# Nanobody variants against a Parabacteroides DUF4248 protein

The surface covered by this nanobody was a mostly helical patch on a DUF4248 domain-containing protein from Parabacteroides, where acidic side chains and a histidine lay beside a group of hydrophobic residues. All structures and binding effects here were predicted by computation, and none was measured in an experiment.

Target sequence: MNTNRIYGHQELALLYFPNVLPSSASTQLTRFIRRDPELLSALEAIGYRKGLRLYTPLQVRTIVDHMGDPENWNL

Starting nanobody: EVQLLESGGGEVQPGGSLRLSCAASGFTVSSALMSWYRQAPGKQREWVSVIYIAGVTGYAESVKGRFTISRDNAKNTLYLQMSSLRAEDTAVYYCAKRSLYPSKEAYLYWGQGTLVTVKP

Numbering ran sequentially along each chain, with no antibody scheme. At the start, the target's Glu38 met binder residues Ser35, Trp47, Val50 and Arg98, while its His66 met Leu33, Tyr52 and Arg98. The binder's Val56 lay against the hydrophobic group, and its Ile53 and Lys104 touched target Asp65 and Trp73, respectively. Each candidate was built from and compared with the current lead, initially this starting nanobody.

## 1. Y52R

Y52R in CDR2 gave a far poorer predicted binder. Tyr52 had packed against target Ala42, Thr62 and His66 and hydrogen-bonded to His66. No reliable pose emerged with arginine, whose flexible, charged side chain probably could not stand in for the flat ring.

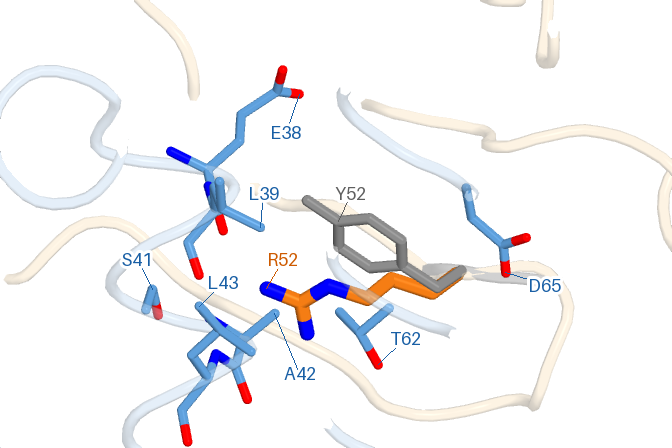
Y52R overlaid on the earlier pose, with the old side chain gray, the new one orange and target residues, including Ala42 and Thr62, blue. Only one of the repeated predictions is pictured each time, with dashes for its possible hydrogen bonds; a bond that most other predictions lack is treated as absent in the text.

## 2. Y52H and G58E

Predicted affinity fell steeply with Y52H and G58E, both in CDR2, and the binder could not be placed with confidence. Histidine may have been too short to replace tyrosine, while glutamate added bulk and charge where Gly58 had grazed target Ser41 and Ala42. Either could have been responsible.

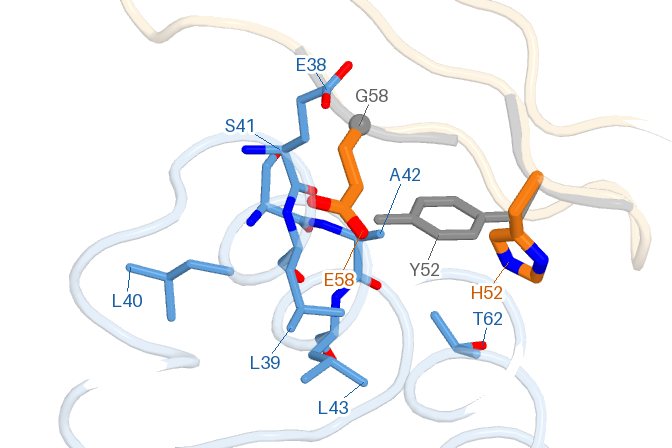
Y52H and G58E overlaid on the earlier pose, near target Glu38, Ser41 and Ala42.

## 3. V56M

With V56M in CDR2, predicted affinity dropped sharply. Valine had nestled against target Ala42, Ile46 and Leu58, whereas methionine yielded no dependable pose. Both are hydrophobic, so the longer side chain was the likely problem.

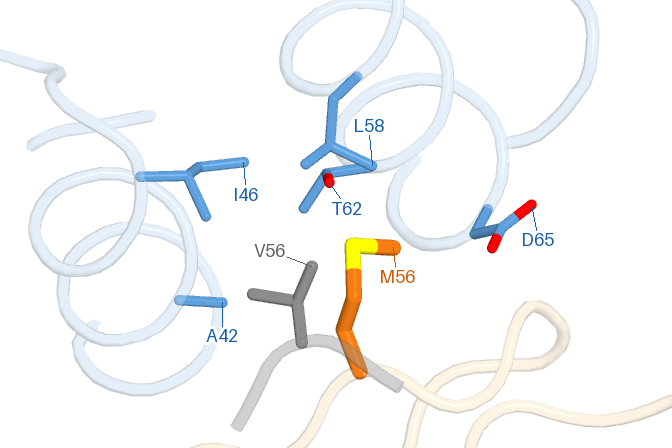
V56M beside target Ala42, Ile46 and Leu58.

## 4. L100F

L100F in CDR3 made a better predicted binder and became the current lead. Leucine had only brushed the target from Val64 to Gly68, but phenylalanine packed against Asp65, His66, Met67 and Gly68. Its broad ring probably covered this helix end more fully.

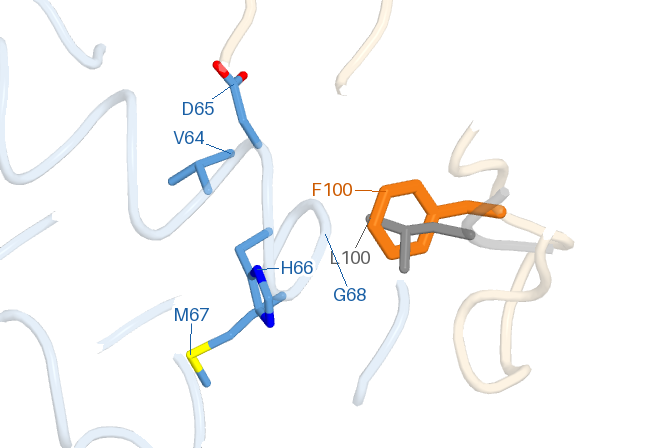
L100F beside target residues Val64 through Gly68.

## 5. I53H

I53H in CDR2 left predicted affinity about level and was not kept. Isoleucine's packing against target Asp65 gave way to a backbone hydrogen bond with the same residue, apparently an even trade.

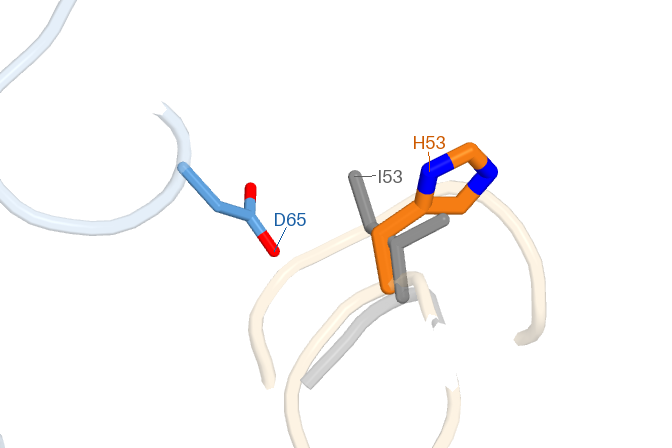
I53H beside target Asp65.

## 6. G58A

G58A made little difference to predicted affinity, so the lead stood. Alanine rested against target Ser41 and Ala42, which glycine had hardly reached, and binder Lys104 gained contact with target Asn72. Losses may have offset this: binder Tyr59 gave up its backbone hydrogen bond to Ser41, and Phe100 its packing against target Asp65 and His66.

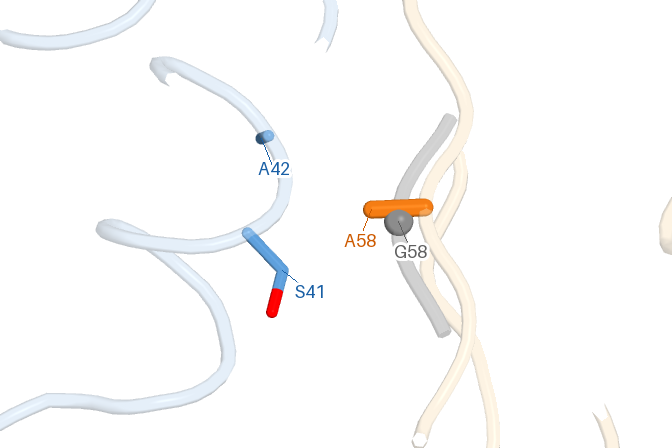
G58A beside target Ser41 and Ala42.

## 7. I53D and V56Y

Together, I53D and V56Y produced a much poorer predicted binder with no trustworthy pose. Aspartate could have been repelled by target Asp65, and tyrosine could have crowded valine's place against target Ala42, Ile46 and Leu58. The two effects were not separated.

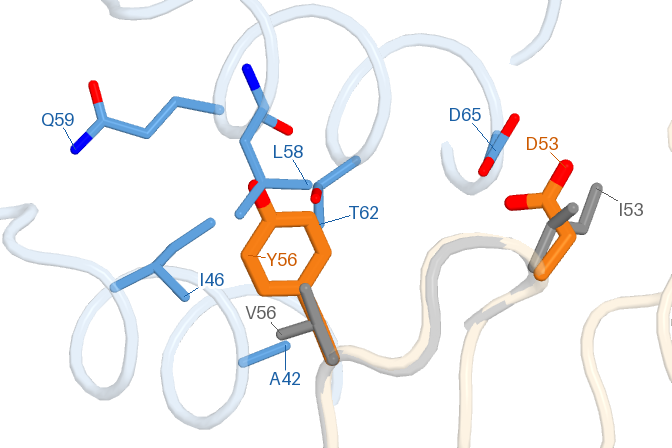
I53D and V56Y overlaid on the earlier pose, near target Ile46, Leu58 and Asp65.

## 8. S35E and I53N

Predicted affinity fell far below the lead's with S35E and I53N, and the pose became uncertain. Ser35 in CDR1 had hydrogen-bonded to target Glu38, so glutamate there may have brought like charges together. Replacing Ile53, which had leaned on target Asp65, could also have contributed.

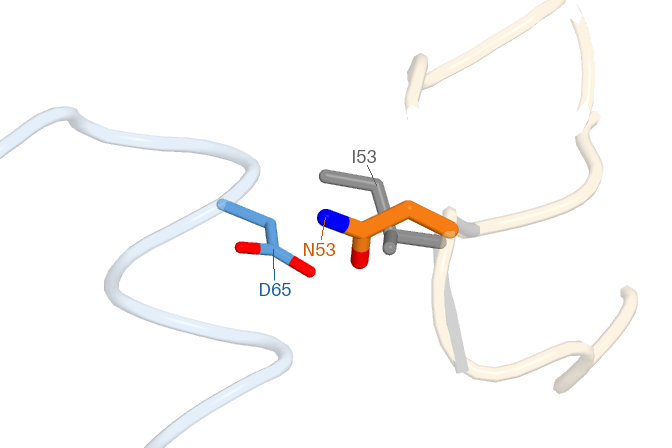
I53N overlaid on the earlier pose, near target Asp65.

## 9. L33F

L33F in CDR1 was a poorer predicted binder. Leucine had touched target His66; phenylalanine reached Asp65 as well, and binder Ala54 gained a backbone hydrogen bond to Asp65. However, binder Arg98 lost its packing against His66 and its hydrogen bond to that residue's backbone. The ring seemed to cost a neighbor more than it added.

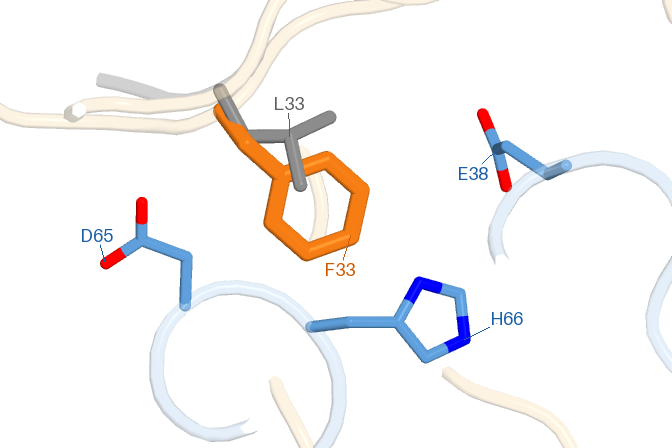
L33F beside target Glu38, Asp65 and His66.

## 10. S35L

Predicted affinity held roughly steady with S35L, which was not carried forward. Leucine packed against target Glu38 in place of serine's hydrogen bond. In the binder's framework, Tyr37 gained a hydrogen bond to Glu38 as Trp47 lost one, suggesting that the glutamate could swap partners. Binder Phe100 also lost contact with target Asp65.

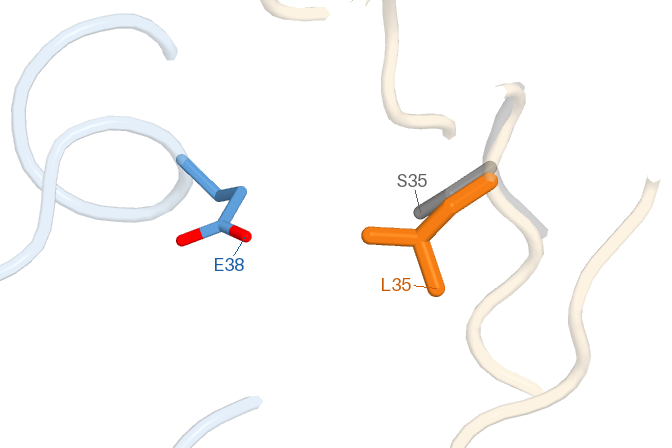
S35L beside target Glu38.

## 11. K104G

K104G in CDR3 raised predicted affinity and joined L100F in the current lead. In the previous lead, Lys104 had held no steady target contact. Glycine only skimmed target Asn72, and binder Phe100 lost its packing against Asp65, so the contacts did not explain the gain. Glycine may have let the loop settle more comfortably.

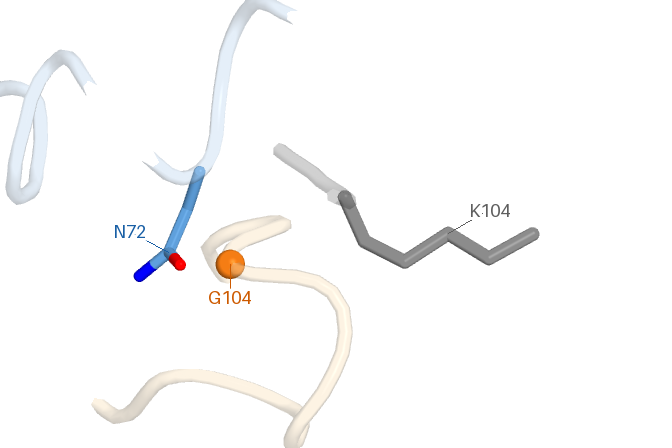
K104G near target Asn72, with the old binder overlaid on the new pose.

## 12. L33A and I53Q

The candidate with L33A and I53Q was a better predicted binder, and both mutations entered the current lead. Alanine gave up leucine's packing against target His66 and only grazed Asp65. Glutamine kept isoleucine's contact with Asp65 and added backbone and side-chain hydrogen bonds to it, its amide being a natural donor for a carboxylate.

Elsewhere, binder Tyr37 gained a hydrogen bond to target Glu38, and Tyr52 extended its packing to Asp65. Neither mutation was tested alone, so the credit belonged to the pair.

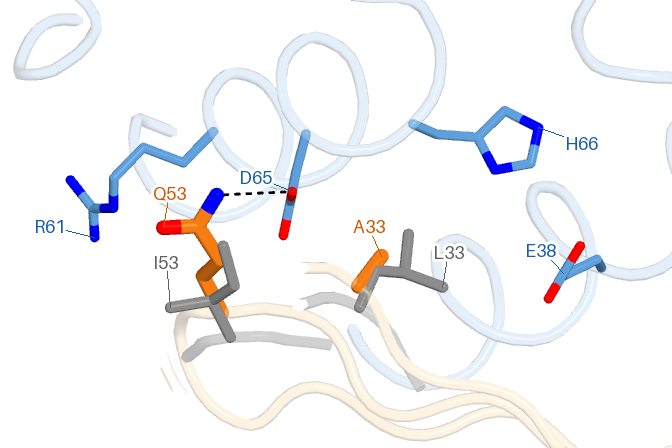
L33A and I53Q among target Glu38, Arg61, Asp65 and His66.

## 13. Y52L and R98N

Y52L with R98N sent predicted affinity steeply down, leaving no convincing pose. Arg98 in CDR3 had linked two parts of the target through a salt bridge to Glu38 and hydrogen bonds to His66. Asparagine lacked its charge and reach, and leucine lacked Tyr52's ring and hydroxyl, so both changes plausibly hurt.

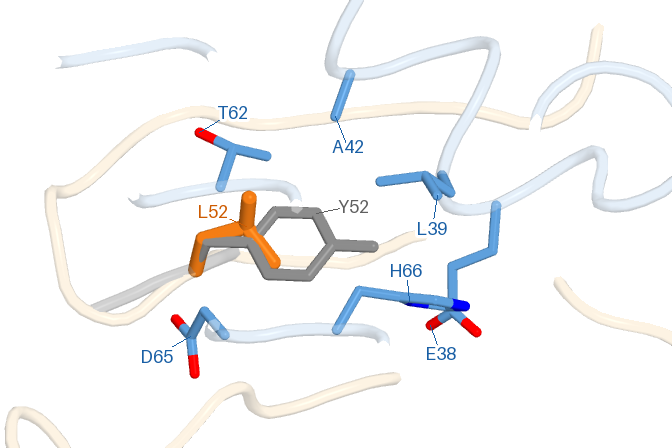
Y52L overlaid on the earlier pose, near target Ala42, Thr62, Asp65 and His66.

## 14. V56H

V56H made a far poorer predicted binder. Histidine kept contact with target Ile46 and Leu58 and gained packing and a hydrogen bond at Thr62, but lost Ala42. Binder Trp47 also lost its hydrogen bond to target Glu38. The new bond apparently could not compensate for a larger, polar ring in a hydrophobic spot.

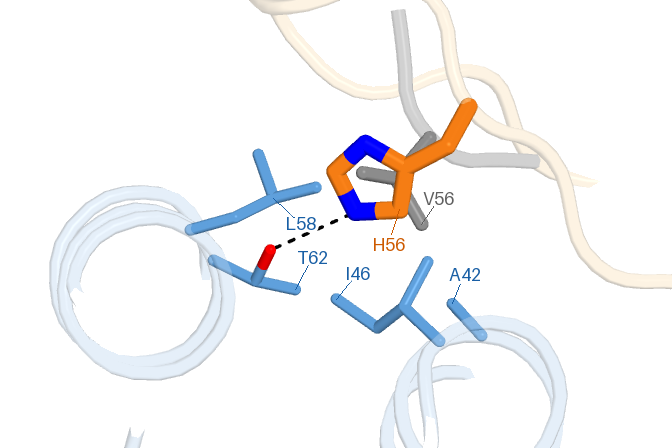
V56H beside target Ala42, Ile46, Leu58 and Thr62.

## 15. V50K and Y52H

A large fall in predicted affinity followed V50K and Y52H. Val50 in CDR2 had packed against target Glu38, and although lysine offered an opposite charge, no reliable pose emerged. Crowding by lysine, loss of the tyrosine's contacts, or both may have been the cause.

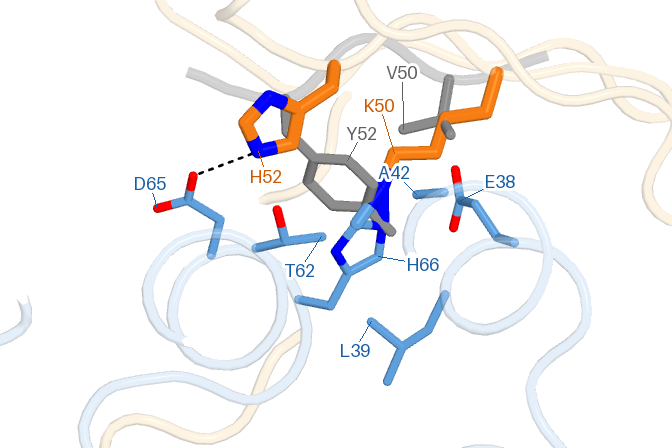
V50K and Y52H near target Glu38, Ala42 and His66.

## 16. S35R and Y52H

S35R plus Y52H was a much poorer predicted binder, with an unresolved pose. Arginine may have been too large for the space where serine had bonded to target Glu38. Every candidate containing Y52H fared badly, which cast suspicion on that mutation without isolating it.

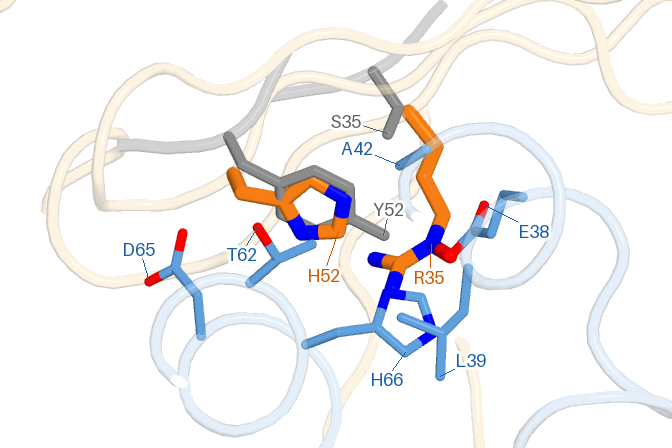
S35R and Y52H near target Glu38, Thr62 and His66.

## 17. V56L

Predicted affinity fell sharply with V56L. Leucine still touched target Ala42 and Ile46 but exchanged Leu58 for Thr62, and binder Trp47 lost its hydrogen bond to Glu38. Like the other replacements here, leucine was larger than valine and lacked its beta branch, suggesting a tight requirement for shape.

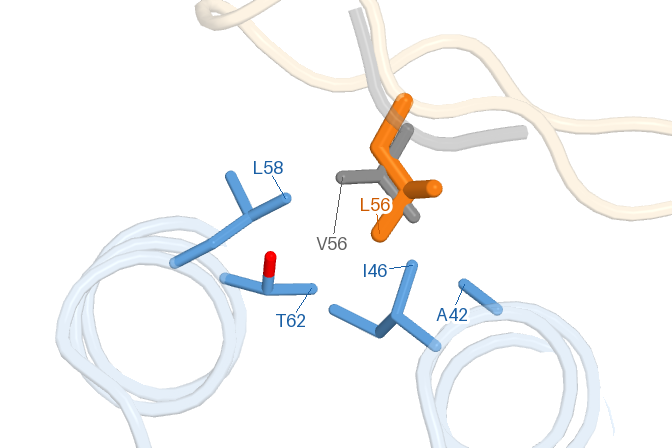
V56L beside target Ala42, Ile46, Leu58 and Thr62.

## The final design and what the target favored

Candidate 12 was the best overall. Carrying L33A, I53Q, L100F and K104G, it was a far better predicted binder than the start, with a confidently modelled interface.

Final sequence: EVQLLESGGGEVQPGGSLRLSCAASGFTVSSAAMSWYRQAPGKQREWVSVIYQAGVTGYAESVKGRFTISRDNAKNTLYLQMSSLRAEDTAVYYCAKRSFYPSGEAYLYWGQGTLVTVKP

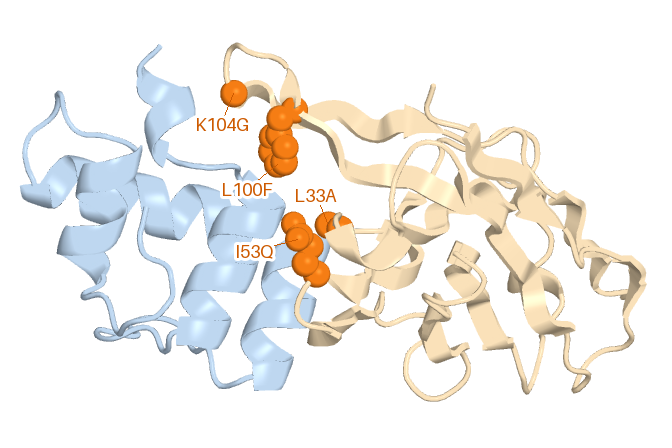
The final complex, with the target pale blue, the binder pale orange and side chains that differ from the start as orange spheres.

The predictions favored a binder with tyrosine at 52 against target Ala42, Thr62, Asp65 and His66, and a compact valine at 56 against Ala42, Ile46 and Leu58. Target Glu38 was held by hydrogen bonds from Ser35, Tyr37 and Trp47, packing from Val50 and a salt bridge from Arg98, although leucine was tolerated at 35. Around this core, they favored an aromatic ring at 100, glycine at 104, and a small residue at 33 paired with a hydrogen-bonding glutamine at 53.

They argued against enlarging Val56, replacing Tyr52 or putting phenylalanine at 33. On the weaker evidence of paired mutations, they also discouraged losing Arg98 or adding charge at binder positions 35, 50, 53 and 58.